Interface changes in a nanobody designed against a clostridial Crp/Fnr regulator

The starting design was a 126-residue nanobody that sat with its CDR2 and CDR3 loops against a loop-rich surface of a Crp/Fnr family transcriptional regulator from Clostridium perfringens. All structures and binding outcomes described here were predicted computationally, and none was measured.

The target sequence, possibly a single domain of the protein, was: MKELYNLKQVLSHLEIYPNDKFERVNDEDFIIFRGHFGEIMYKIKGSKFARQLPYFNYTQDLFTKCE

The starting nanobody was: QVQLVESGGGSVQAGGSLRLSCAASGNTFSIFVYGWFRQAPGKEREGVAALFTGLRIKYYADSVKGRFTVSLDNAKNTVYLQMNSLKPEDTALYYCAAQVYYDPDVPIRESSFGYWGQGTQVTVSA

Structure prediction before any mutation:
């Protein structure tokens, strides 16, 4: 089983490992990563566009670390 | 204290189906996650599915996505694993497991599950 992270755990992990990425459980195209200026971003796989993560919308979600 | 008892294992030919059951008893209202794990001979145990009672989220390992379905009957405190399109590589001892304590600071992993059943054998022949 992949380790399952909540959003707080994702954010804490990215402070230590800033190049890691996370995908949302049950929405594998949704990718969270740390942006160039240290902000937390998300994008949909295949899209060129990334946006800042609206944290309040994902507090009830789980994520897995991308390999 | 929580007790878990698996049932429904058996032998089936490739392409067949089985439904595993896990009857939970004891302090079942405190269960945060039900998990299904499996271990083939000579291999490490792996998690195949999980069901989060409060979040209503279901997780599946990539190797079983689209073939296995986890569900919960709250009235019976019984979790099910419906296994379809079975392959010989699905042959393993299958365990039901439960996590009672949720630690928001630690990612959920196999070691997060404190209660385990005895296991039920699934054998898939070619």
């Amino acid at each position: 089983m992949k380790e399952l992270y909540n959003l707080k755990q994702v954010l804490s992990h990215l402070e230590i490992y800033p190049n890691d990425k996370f995908e949302r459980v049950n929405d594998e195209d949704f990718i969270i990563f740390r942006g160039h200026f240290g902000e937390i971003m998300y994008k949909i796989k295949g899209s060129k566009f990334a946006r800042q993560l609206p944290y309040f919308n994902y507090t009830q979600d789980l994520f897995t670390k991308c390999e | 204290q929580v007790q878990l008892v698996e049932s429904g294992g058996g032998s089936v030919q490739a392409g067949g189906s089985l439904r595993l059951s896990c009857a939970a008893s004891g302090n079942t209202f405190s269960i945060f996650v039900y998990g299904w794990f499996r271990q083939a001979p000579g291999k490490e145990r792996e998690g195949v599915a999980a069901l989060f009672t409060g979040l209503r989220i279901k997780y599946y390992a990539d190797s079983v996505k689209g073939r296995f379905t986890v569900s919960l009957d709250n009235a019976k405190n019984t979790v099910y694993l419906q296994m379809n399109s079975l392959k010989p590589e699905d042959t393993a001892l299958y365990y039901c497991a439960a996590q009672v304590y949720y630690d928001p600071d630690v990612p959920i992993r196999e070691s997060s599950f404190g209660y385990w059943g005895q296991g039920t054998q699934v054998t898939v022949s070619a």

Residues were numbered sequentially along each chain, without an antibody scheme. In CDR2, F52, L55 and I57 gathered around target L62, while Y59 lay against target M1 and L4 and hydrogen-bonded to the backbone of target K2. CDR3 followed the target's N-terminal stretch, with I108 bonded backbone to backbone with target L4 and P107 resting on target Y5 and Q9. Binder K65, D105 and R109 formed salt bridges with target E28, K8 and E3, respectively. Each step applied changes to the best nanobody so far, called the parent.

In the first step, the binder bearing F52H/Y59S/P107Y was predicted to engage the target far less tightly than the parent. It could not be placed reliably. Serine would remove the ring that covered target M1 and L4, histidine would bring polarity beside target L62, and tyrosine might crowd target Y5. Any of these could have been responsible.

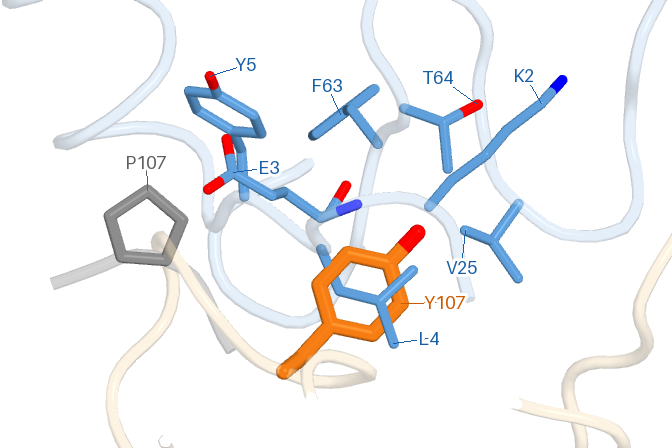
P107Y laid onto the parent's pose near target K2, E3, L4 and Y5, with the old side chain gray, the new one orange and target residues blue. Throughout, dashed lines are the polar contacts of just the one model drawn; some don't hold up in repeat predictions, and the text doesn't count them.

Against the parent, D105N/R109K was about equivalent in predicted binding and was not kept. Lysine preserved the packing and salt bridge that arginine had made with target E3. N105 gave up the bridge to target K8 and only grazed the surface, suggesting that this charge pair was dispensable.

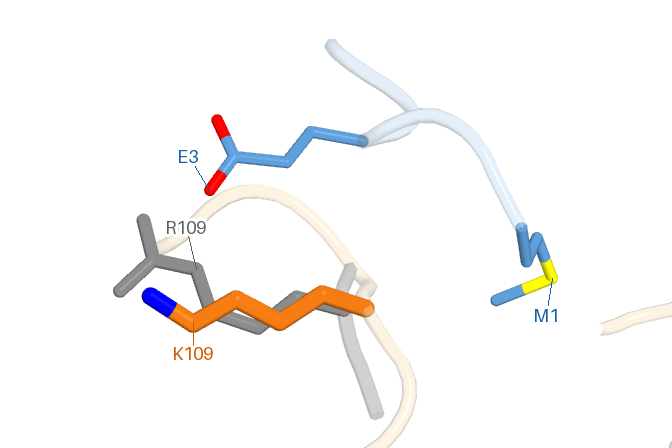
R109K beside target M1 and E3.

The consequence of F52I/V106K for modelled complex formation was a gain, and this variant became the parent. The smaller I52 kept target L62 but left target L4, against which binder I108 now packed. K106 retained the backbone hydrogen bond to target Q9. Binder Y59 added packing on target K2, while D105 lost its salt bridge and P107 its contact with target Q9. Isoleucine may have let the hydrophobic groups fit together better, although neither change was tested alone.

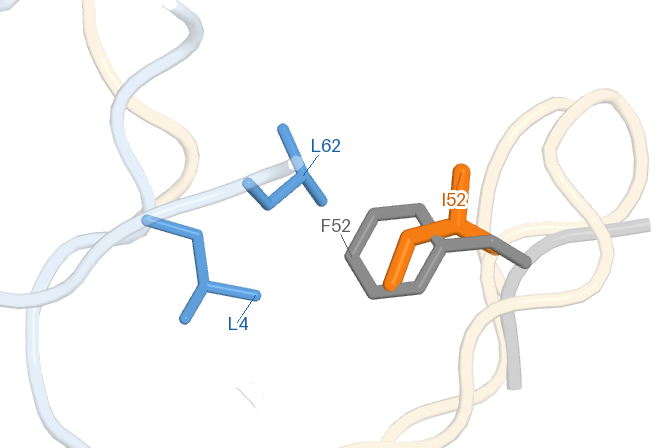
F52I beside target L4 and L62.

For K58Y/P104A/P107G, the prediction was far worse than for the parent, and no dependable complex emerged. K58 and P104 had bonded to target N26 and Q9 through backbone hydrogen bonds, which other residues could in principle preserve. Glycine at 107 was perhaps more damaging, since it would remove the ring lying on target Y5 and loosen the loop.

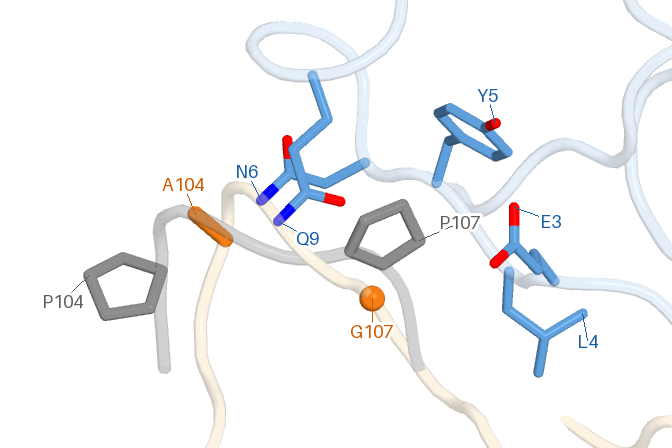
P107G and P104A laid onto the parent's pose near target Y5, N6 and Q9.

In the K58L/P107D/I108V variant, the computed association was far weaker than in the parent. Its position on the target was uncertain. Aspartate would put a charge where proline had met target Y5, and valine would shorten the side chain touching target L4, so either might have unsettled the backbone pairing there.

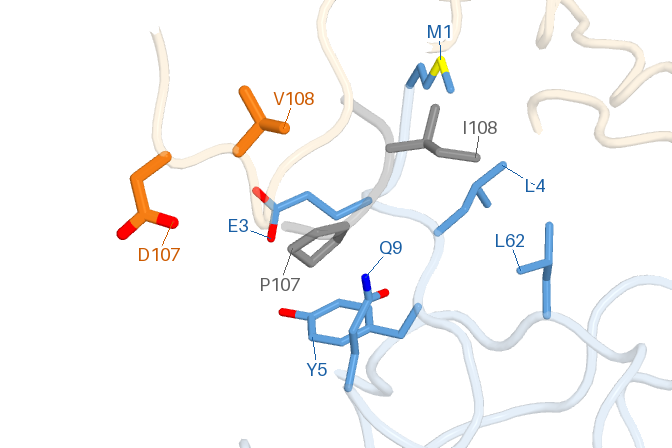
I108V and P107D superimposed on the parent's pose near target E3, L4 and Y5.

Judged against the parent, the predicted hold of A50W/I57S/D103L was looser. W50 reached target M1 and L4, where alanine had only brushed M1, but binder F113 lost its own contact with that methionine. S57 surrendered the packing on target D61 and L62, and position 103 remained marginal. Added bulk in one place apparently did not repay the hydrophobic contact lost in others.

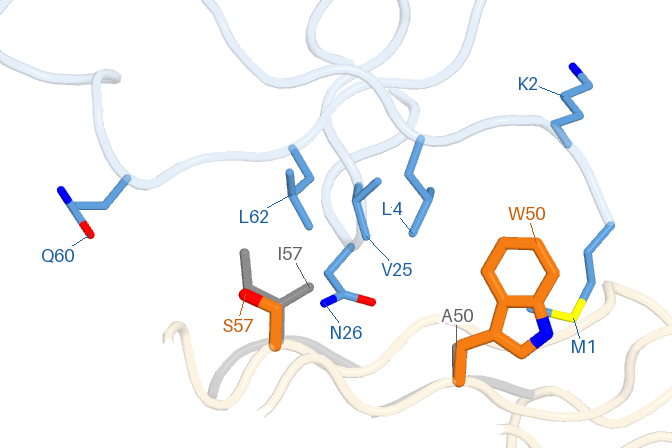
I57S and A50W with target M1, L4, V25 and L62.

The binder carrying I57N/Y59Q/I108M was expected to bind much less tightly than the parent, and its docking was unresolved. Polar amides replaced the side chains that had covered target L62, M1 and L4, and a flexible methionine replaced the branched residue paired with target L4. Poorer cover of these nonpolar groups was a plausible cause.

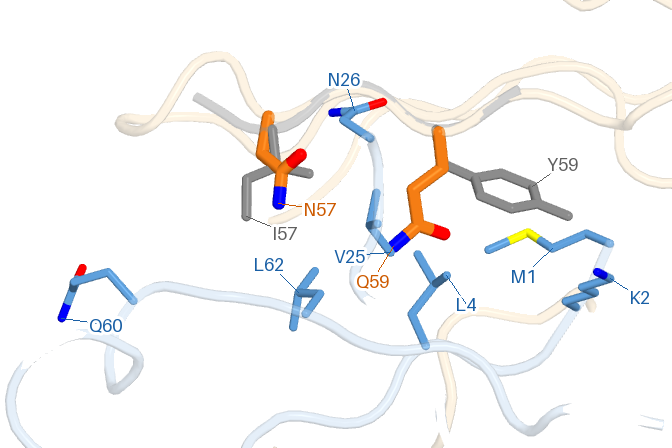
Y59Q and I57N laid onto the parent's pose near target M1, K2, L4 and L62.

Relative to the parent, I52S/L55F/P104A was far weaker in predicted binding, with no trustworthy placement. Both I52 and L55 had leaned on target L62. Making one small and polar while enlarging the other may have spoiled the fit around it, though the effect of losing the CDR3 proline could not be separated.

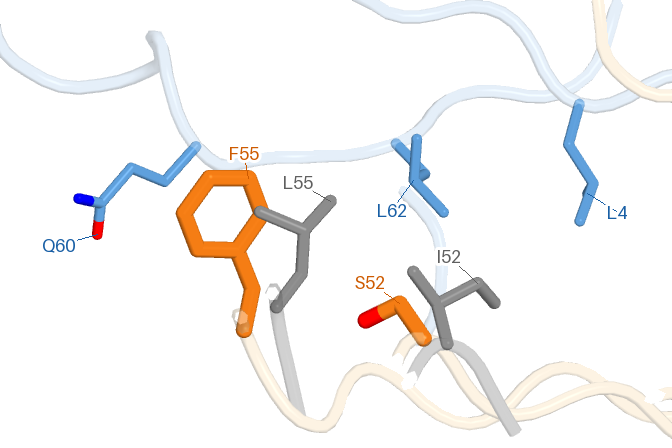
L55F and I52S with target L4, Q60 and L62.

F29S/Y101N/P104D brought a gain in predicted binding and was carried forward. D104 kept proline's backbone hydrogen bond to target Q9 and added a hydrogen bond to target N6 and a salt bridge with target K8, both natural partners for a carboxylate. Positions 29 and 101 had no persistent target contact before or after. They could still have acted through loop shape, so the gain could not be assigned to the new bonds.

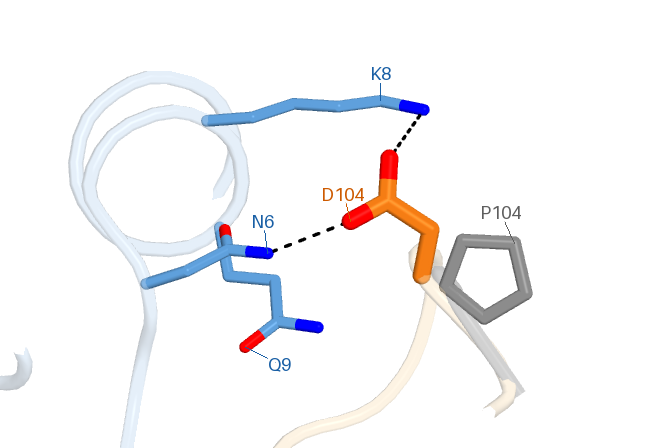
P104D beside target N6, K8 and Q9.

For L55Q/I57L/I108E, the computed verdict was far worse than for the new parent. No binding mode was well defined. Glutamate would set a charge against target L4, probably at a cost in desolvation, while the CDR2 changes would alter the polarity and shape of the surface meeting target L62.

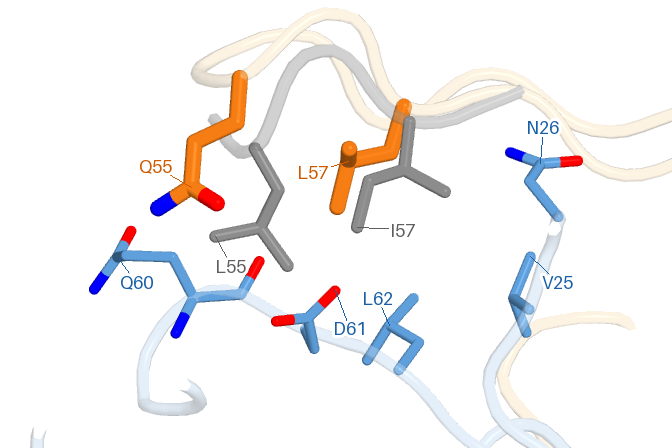
I57L and L55Q superimposed on the parent's pose near target Q60, D61 and L62.

In the D104Q/D105Y/K106L variant, modelled binding was about as strong as in the parent, which was retained. Q104 lost the bonds to target N6 and K8, and position 105 stayed peripheral. The backbone hydrogen bonds from 104 and 106 to target Q9 survived, and binder D103 added another. This stretch seemed to rely more on its main chain than on its charges.

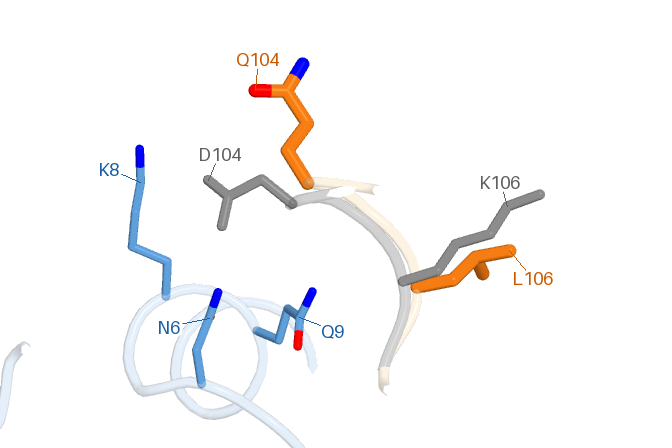
D104Q and K106L with target N6, K8 and Q9.

Compared with the parent, I52F/K106G had a far looser predicted hold. The restored phenylalanine touched target L4 again, and binder I108 lost its packing there. G106 kept its backbone bond to target Q9, while D104 exchanged its own for a different hydrogen bond to that residue. The result was consistent with a preference for isoleucine at 52, but glycine could also have made CDR3 too mobile.

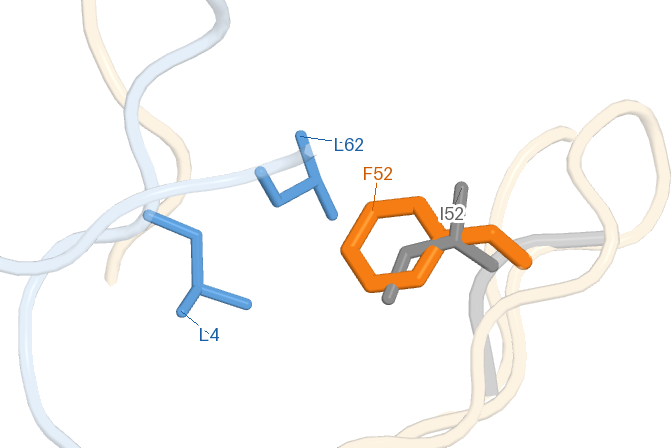
I52F beside target L4 and L62.

The binder bearing I57V/I108Y/F113W was predicted to engage far less tightly than the parent and found no reliable orientation. Larger rings at 108 and 113 may have overfilled the space beside target L4 and M1, while valine offered less surface to target L62. Hydrophobic character alone appeared to be insufficient.

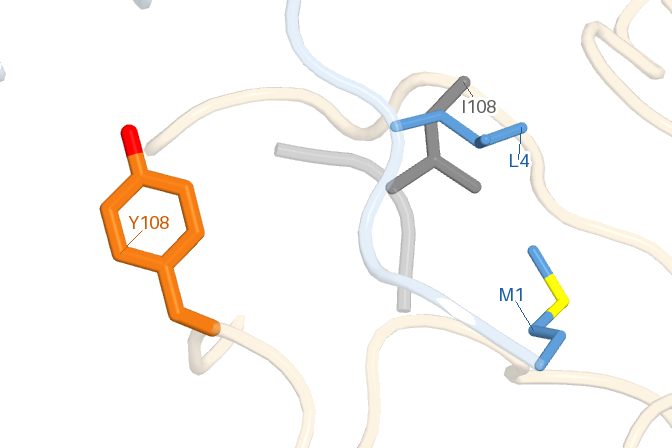
I108Y laid onto the parent's pose beside target M1 and L4.

Set against the parent, Y59R/K106E/I108T was computed to bind far more weakly. The complex was too uncertain for new contacts to be read. Y59 and I108 had both packed on target L4, and their charged or polar replacements probably suited it poorly. The charge reversal at 106 may have added to the loss.

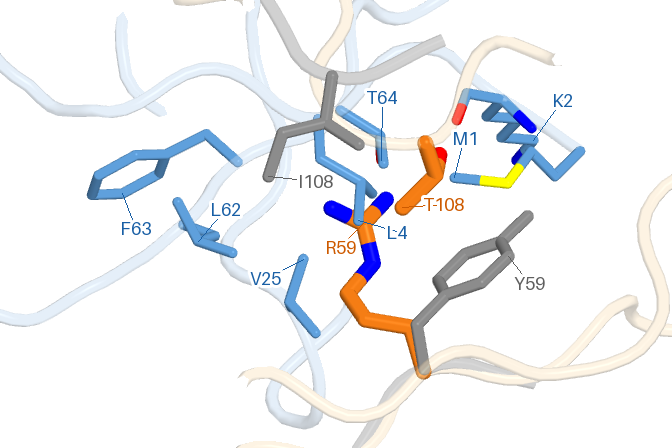
Y59R and I108T superimposed on the parent's pose near target M1, K2 and L4.

L55Y/D104A made little difference to predicted complex formation, and the parent stood. Y55 kept leucine's contacts with target Q60 and L62 and extended to target N6 and D61, while binder I52 reached target L4. A104 held only the backbone bond to target Q9. Either the wider packing offset the lost polar bonds, or neither mattered greatly.

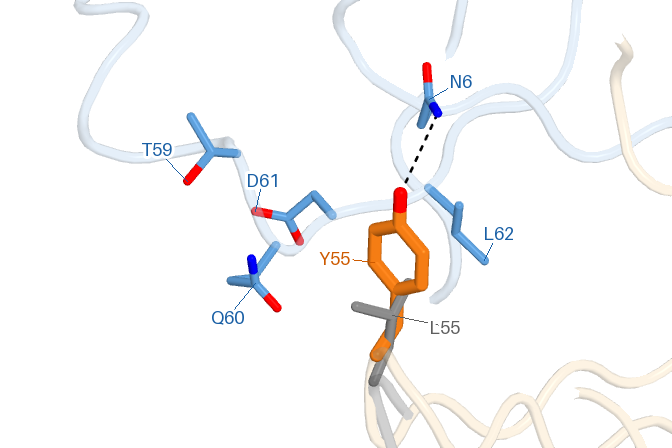
L55Y with target N6, Q60, D61 and L62.

For D103G/F113H, predicted binding was far worse than the parent's, and the nanobody had no secure position. F113 had rested on target M1, for which the more polar histidine would be a poorer partner. D103 had scarcely reached target Q9, so any harm from glycine more likely came through loop conformation.

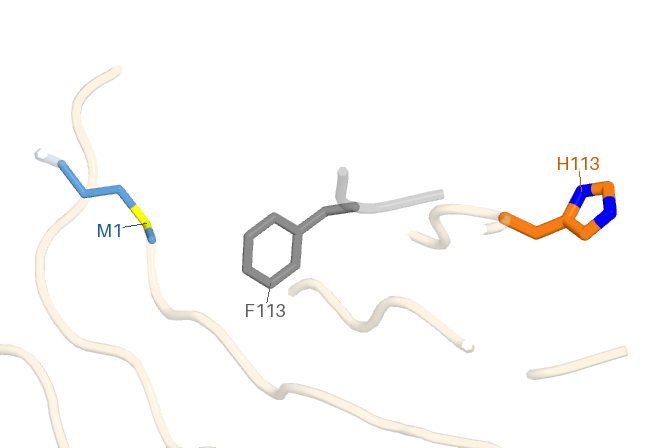
F113H laid onto the parent's pose beside target M1.

In the Y59R/Y102E/D104N variant, the expected association was far weaker than in the parent, without a credible bound arrangement. The changes removed the ring lying across target M1, K2 and L4, the tyrosine bonded to target N6, and the charge paired with target K8. Since that charge had been lost earlier without evident cost, the two tyrosine changes were the likelier causes.

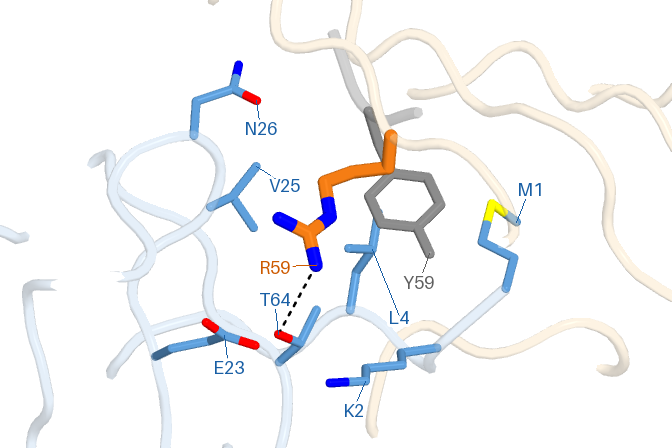
Y59R with target M1, K2, L4 and neighbouring residues.

Judged against the parent, the modelled hold of V33A/K58T/Q99L was firmer, and the changes were kept. T58 preserved the backbone hydrogen bond to target N26, and positions 33 and 99 made no lasting target contact in either form. Binder D104 now bonded to target N6 through a backbone hydrogen bond, and I108 lost its packing on target L4 while keeping the backbone pairing. These contacts did not explain the improvement.

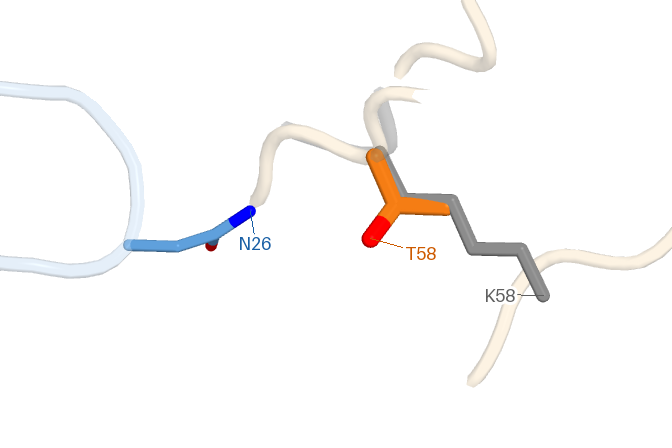
K58T beside target N26.

This variant was the best overall. It carried F29S/V33A/F52I/K58T/Q99L/Y101N/P104D/V106K and was predicted to bind far better than the starting design, with a confidently modelled interface.

Its sequence was: QVQLVESGGGSVQAGGSLRLSCAASGNTSSIFAYGWFRQAPGKEREGVAALITGLRITYYADSVKGRFTVSLDNAKNTVYLQMNSLKPEDTALYYCAALVNYDDDKPIRESSFGYWGQGTQVTVSA

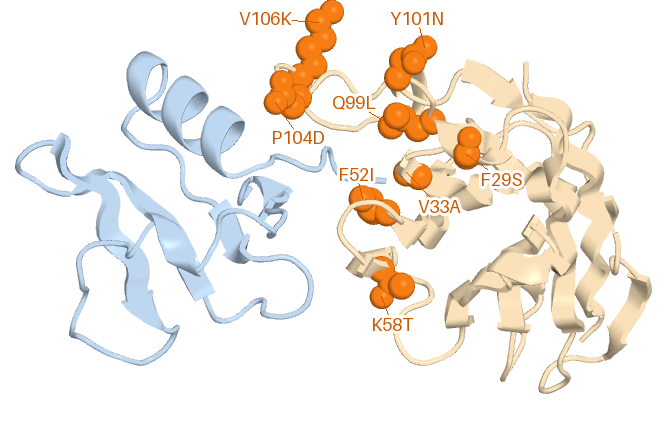
The final complex, with the target pale blue, the binder pale orange and the side chains that differ from the start as orange spheres.

Taken together, the predictions favored a binder that covered target M1, L4 and L62 with well-fitted hydrophobic side chains and paired its backbone with the target's N-terminal stretch. The interface appeared to rest on tyrosine at 59, proline at 107 against target Y5, isoleucine at 108 alongside target L4, and phenylalanine at 113 on target M1. Around target L62, the preferred residues were isoleucines at 52 and 57 and leucine at 55, where tyrosine was also accommodated. Because changes always came in groups, each of these assignments remained an inference.

The polar edge was more permissive. Positions 58, 104 and 106 kept their backbone hydrogen bonds to target N26 or Q9 with different side chains, either arginine or lysine at 109 paired with target E3, and salt bridges to target K8 seemed optional. The predictions disfavored designs that put polar or charged residues into the hydrophobic contacts, resized the side chains at 108 and 113, replaced Y59 or P107, or introduced glycine into the binding stretch of CDR3.